Refining a minibinder against a fungal BTB domain protein

This site asks a binder to cover nonpolar side chains while satisfying the charged and polar groups around them, which give up water when a partner arrives. It lies on the helices and neighbouring loops of a BTB domain-containing protein from Mycena kentingensis.

Target sequence: MSDAPPTKRRREDENAEEPITGSSDYWFDDGNIILQAESTQFRVAKSMLTKHSSVFRDMFTVPTPAGEPIVEGCHVVFLPGDTAKDWTHLLSVMYSRYLK

The starting minibinder, 87 residues long: GIEVWPREEAEELKKRLAIESRRRGGFGPGYRVYDIEEDPEDELIDALALVSRGRYVLIAKRKKEFSKRTLELLSRRFPNLILVEPQ

Folding the sequences together gives this model.
């Protein structure tokens, strides 16, 4: 007799953890990896990352454990300790020298 | 300050970081490794410094020595910097 707990009388974000959102600026349809810093996800090209960082090359060679999150067919790499603001800035430098 | 490492020592470190990343399923010990072939723009240096705060940084795959201006900026932005000899 405990199929469900009592519901609350209001649902305005009471169960909301900080929601995971996609970056509006760095969500590329042809991206093949997702980076997550804080609650922000970025869908980008692995080649852009590995061109500038062997750390990401190392991460991409790590065996994928069972149950690793997949979002839109892309694996998610968590960046603990990094901020979404700093990553947004880094991506802006890496992807565009001219904003068009 | 800046340390300069031979390519062989840098490859040994990168192999250890790769093995550790595989065992942990992700991020290795407090290092960041960047492959930067030619003098980077100031904006890239500043952005990398922000995401690399509190870590040792190794810059690899340089095709030639960076300019003196670039080396000075890197020294100011990265307190724990290792440069690999140019290829």

All structures and binding effects here are predicted by computer; none is measured. Each variant is made from, and compared with, the best design so far, called the baseline. Residues belong to the binder unless marked as the target's.

We begin with K14N+Y34L+E43T. Lys14 grazes target Ser54, Tyr34 brushes target His52 and Ser53, and Glu43 rests on target Val93. Predicted affinity is lower, so the baseline stays. The variant has no reliable placement on the target, leaving no contacts to explain the loss.

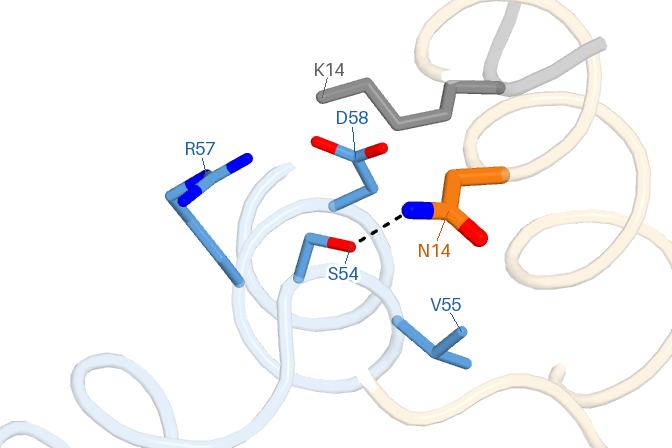
K14N near target Ser54, Val55 and Asp58, with the old side chain gray, the new one orange and target residues blue. Each close-up shows one of several predicted models, with close polar atoms joined by dashes; the text follows the consensus of the predictions, so the two can differ.

E41P+L48M+L50A alters loop residue Glu41, salt-bridged to target Arg97, and second-helix residues Leu48 and Leu50, which touch target Leu90 and Asp86 respectively. The set is predicted to be harmless, but without a gain it is not kept. Pro41 loses contact, Met48 only skims target Leu90, and Ala50 still meets target Asp86. Glu43 now pairs with target Arg97, perhaps compensating.

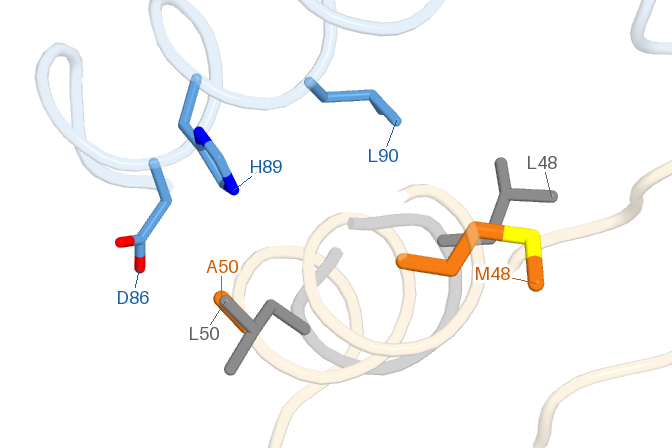
L48M+L50A beside target Asp86, His89 and Leu90.

In A18Y+R32N, first-helix Ala18 starts against target Asp58, and second-strand Arg32 pairs with target Asp82. Predicted binding is far weaker, with no dependable complex. Tyrosine may crowd a tight spot and asparagine cannot form the salt bridge; either could be responsible.

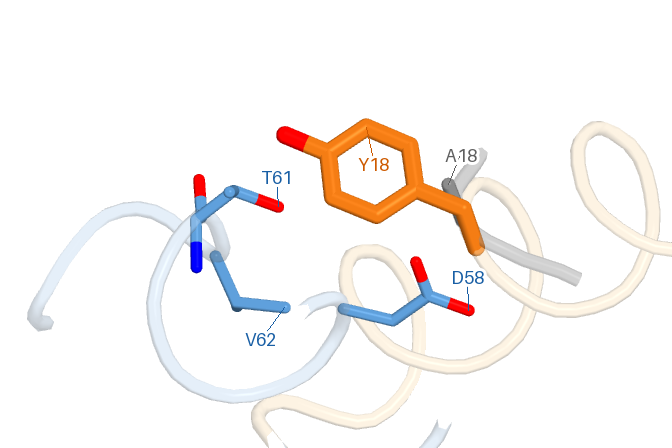
A18Y overlaid on the baseline pose, near target Asp58, Thr61 and Val62.

F27P replaces a loop phenylalanine that leans on target Val55. It is predicted to boost binding and enters the baseline. Pro27 sits against target Phe56 and Leu79. Proline restricts the backbone, so it may hold the loop in a shape that fits this nonpolar patch.

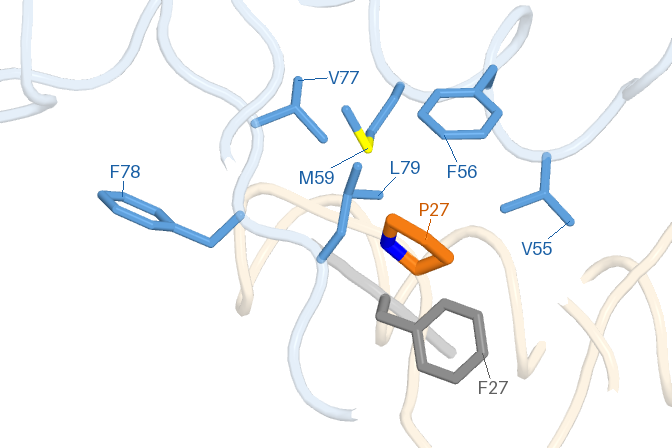
F27P among target Val55, Phe56 and Leu79.

L44Q+L50F changes the second helix, where Leu44 touches target Val93 and Leu50 touches target Asp86. The variant comes out far behind in the prediction, and its position is uncertain. Polar glutamine may spoil a hydrophobic contact, or phenylalanine may be too bulky.

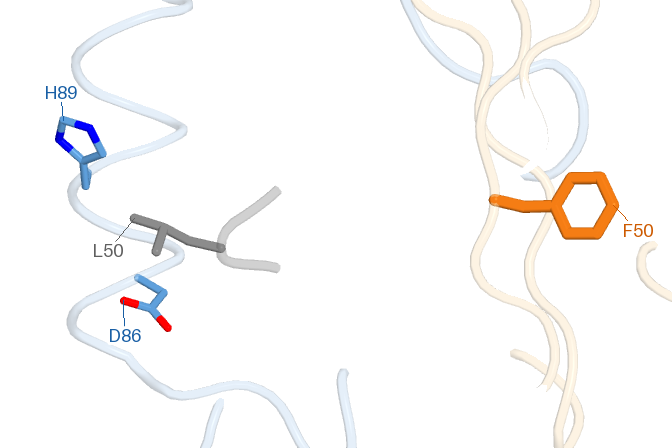
L50F overlaid on the baseline pose, beside target Asp86 and His89.

E85K reverses the charge of a loop residue with no lasting target contact. Predicted affinity is about the same, and Glu85 stays. Lysine makes no steady contact either, probably because it is too far away.

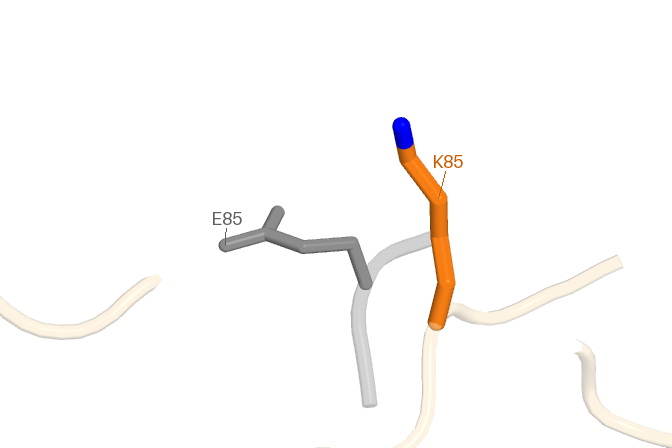
E85K, with no target residue near enough to draw.

L50P puts proline in the second helix, where Leu50 meets target Asp86. The replacement is predicted to be harmless, though it is not adopted. Pro50 keeps the contact, suggesting that this baseline does not need a long side chain there.

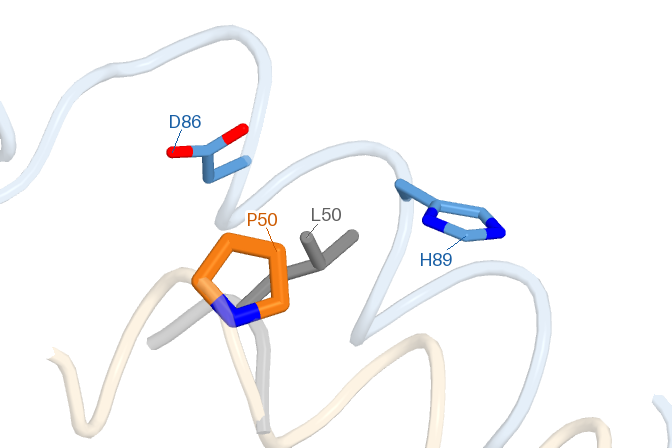
L50P next to target Asp86 and His89.

G25K+L48Y enlarges loop residue Gly25, which skims target Val76, Val77 and Phe78, and Leu48, which lies on target Leu90. The pair is predicted to diminish binding sharply. No trustworthy arrangement emerges; either larger residue might lack room.

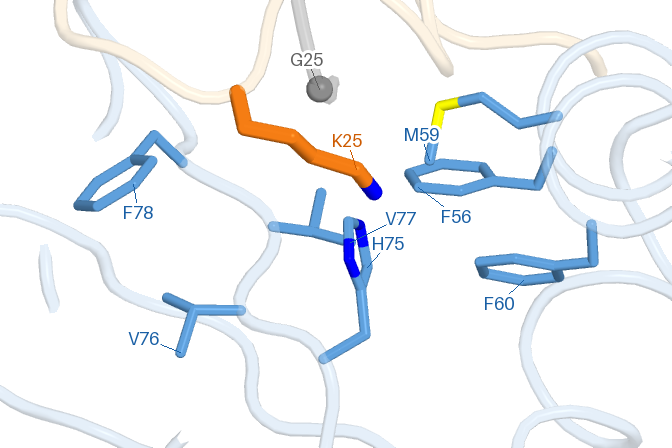
G25K overlaid on the baseline pose, near target Val76, Val77 and Phe78.

Next is P27K+D35S+L48F. Pro27 touches target Phe56 and Leu79, and Leu48 touches target Leu90. Strand residue Asp35 hydrogen-bonds to target His52 and Ser54 and pairs with target Arg57. Predicted affinity is much lower, with no settled binding mode. Several contact regions change together, so the blame cannot be assigned.

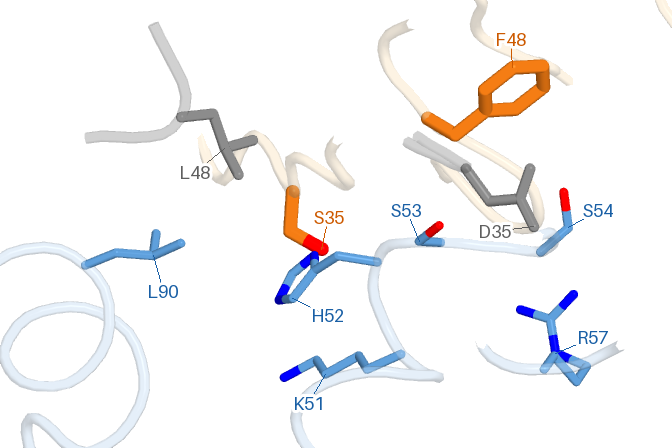
D35S+L48F overlaid on the baseline pose, with target His52, Ser54, Arg57 and Leu90.

A47D changes a second-helix alanine nestled against target Leu90 and Val93. It is predicted to be very harmful, and no convincing complex results. The likely cause is a larger, charged group forced against hydrocarbon, which cannot replace the water it loses.

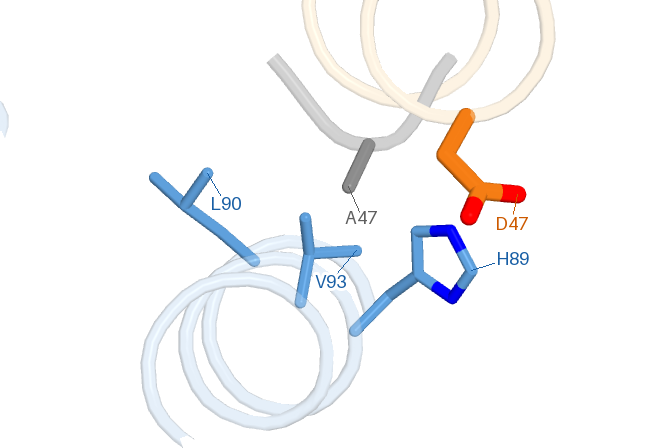
A47D facing target His89, Leu90 and Val93.

R32Y+A47K+R55F replaces that alanine along with two arginines paired with target Asp82; loop residue Arg55 also hydrogen-bonds to the backbone of target Pro80. Predicted binding is much weaker, and the placement is unreliable. Lost salt bridges, a buried lysine or both could account for it.

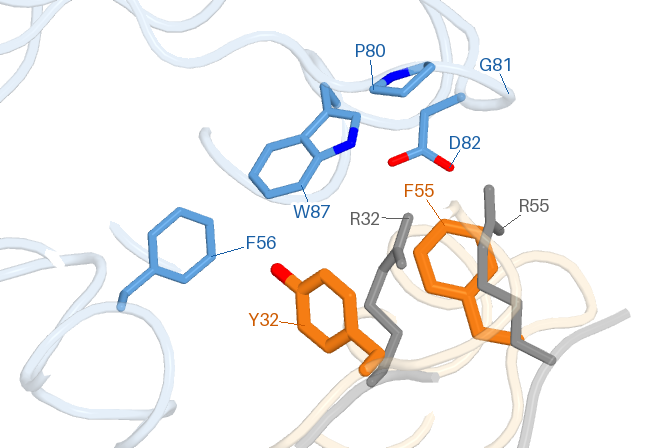
R32Y+R55F overlaid on the baseline pose, around target Pro80, Asp82 and Trp87.

R22F swaps a first-helix arginine lying along target Met59 and Val62. This variant falls far behind in the prediction, without a well-defined complex. Arginine's flexible chain can cover nonpolar surface while its tip stays in water, a fit that a rigid ring may be unable to copy.

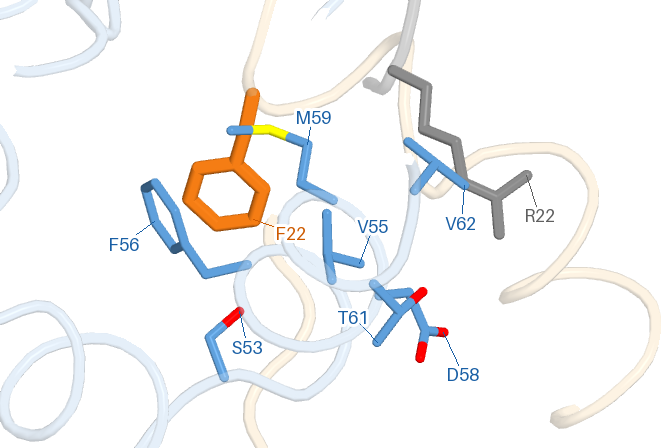
R22F overlaid on the baseline pose, near target Asp58, Met59 and Val62.

In S21N+Y34F, first-helix Ser21 contacts target Met59, while Tyr34 lightly touches target His52 and Ser53. Predicted affinity is higher, and both replacements are kept. Asn21 still meets target Met59, and Phe34 grazes target His52. The contacts change too little to explain the gain.

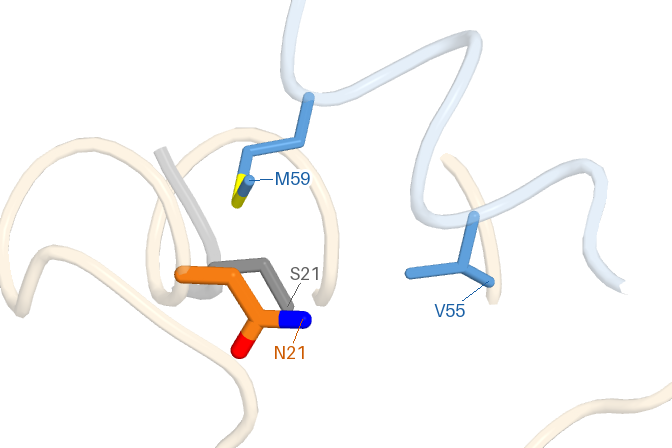
S21N beside target Val55 and Met59.

G25D+V33Y+L48I follows. Gly25 now shares a backbone hydrogen bond with target Phe78. Strand residue Val33 hydrogen-bonds through its backbone to target Ser53 and touches target Val55, and Leu48 meets target Leu90. The set is predicted to diminish binding greatly, leaving no credible pose. Added bulk at 25 or 33 may obstruct those close approaches, though isoleucine could also contribute.

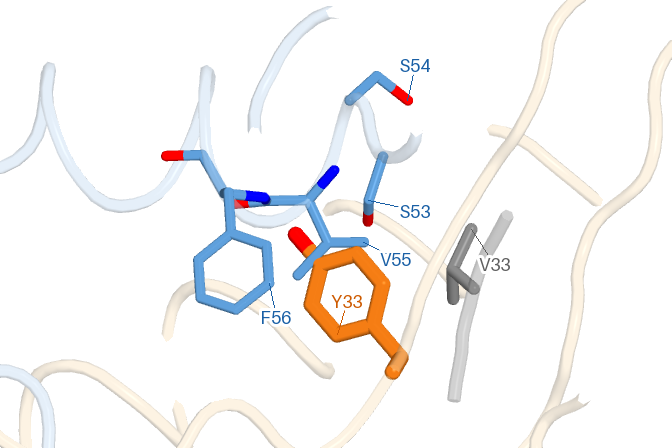
V33Y overlaid on the baseline pose, by target Ser53, Val55 and Phe56.

L50P returns on the current baseline, with Leu50 still against target Asp86. This time predicted binding is weaker. Pro50 holds that contact and Arg22 gains a hydrogen bond to target Thr64, but Val51 leaves target Leu90. Proline may distort the helix, at a cost that apparently depends on the surrounding sequence.

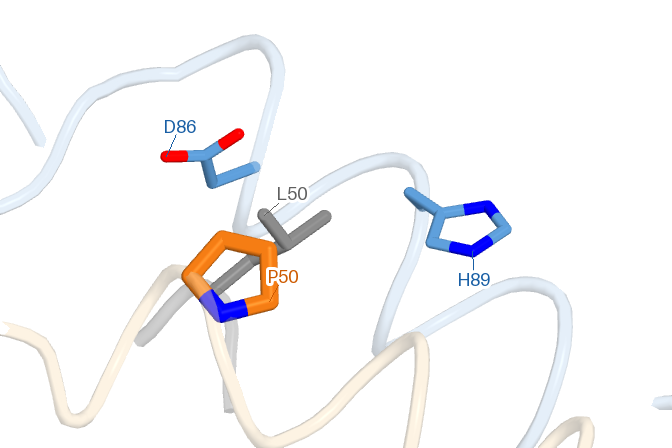
L50P with target Asp86 and His89.

I36F+E41Q+L73Y alters the second strand, a loop and the third helix, at positions currently without steady target contacts. The combination is predicted to be helpful and becomes the baseline. Phe36 and Leu44 now both touch target His52, while Asp35 stops touching target Ser53. Gln41 and Tyr73 make no lasting contact. Covering the histidine plausibly helps, but no variant tests Phe36 alone.

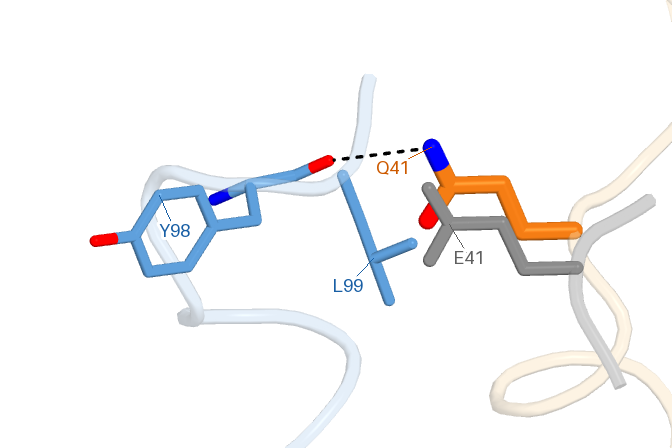
E41Q near target Tyr98 and Leu99.

F34M replaces a strand phenylalanine that now rests on target Ser53. It comes out behind in the prediction. Met34 and Leu48 reach target Phe56, and Asp35 gains a backbone hydrogen bond with target Ser54. However, the binder shifts, and Ala18, Asn21 and Arg22 lose contacts with target Asp58, Met59 and Val62 respectively. The new contacts seemingly do not repay those lost by the first helix.

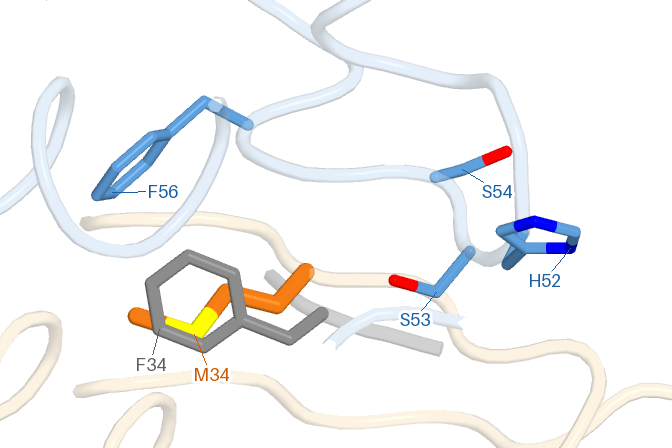
F34M among target His52, Ser53 and Phe56.

G30K+R62P+E65P changes three loop residues. Gly30 and Glu65 have no steady target partner, while Arg62 sits near target Arg57. Predicted binding is stronger, and all three are kept. None of the new residues holds a target contact, and Asp35 loses its salt bridge to target Arg57. Relief of repulsion between the arginines, or stiffer loops, may explain the gain.

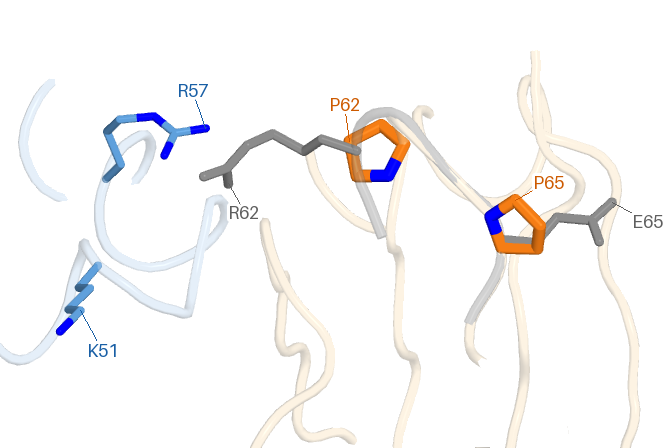
R62P+E65P near target Lys51 and Arg57.

The best design overall carries S21N+F27P+G30K+Y34F+I36F+E41Q+R62P+E65P+L73Y. Its interface is modelled with confidence, and its predicted affinity is far higher than the starting design's.

Final sequence: GIEVWPREEAEELKKRLAIENRRRGGPGPKYRVFDFEEDPQDELIDALALVSRGRYVLIAKPKKPFSKRTLEYLSRRFPNLILVEPQ

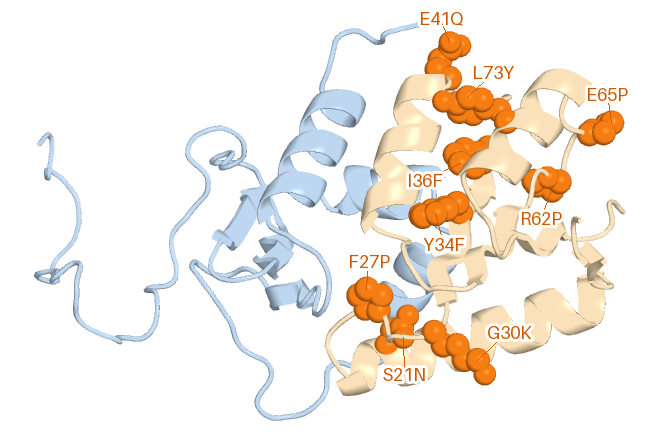
The whole final complex, with the target pale blue, the binder pale orange and side chains that differ from the start as orange spheres.

The predictions favor a nonpolar helix face against target Leu90 and Val93: small Ala47 surrounded by Leu44, Leu48 and Val51. Beside it, the best design keeps positive charges, with Arg32 and Arg55 at target Asp82 and Arg53 at target Asp86. Val33 and Asp35 hydrogen-bond along target His52 to Ser54, and Gly25 to target Phe78. Many of these positions change only in groups or not at all, so their individual worth is inferred.

The predictions also favor proline at 27 against target Phe56 and Leu79, arginine over phenylalanine at 22, and phenylalanine over methionine at 34. Asn21 by target Met59, Phe36 on target His52 and removal of a positive charge near target Arg57 each belong to a favored combination. They argue against charge at 47, proline at 50 in the later background and, less certainly, bulk at 18, 25 and 33 or aromatic rings at 48.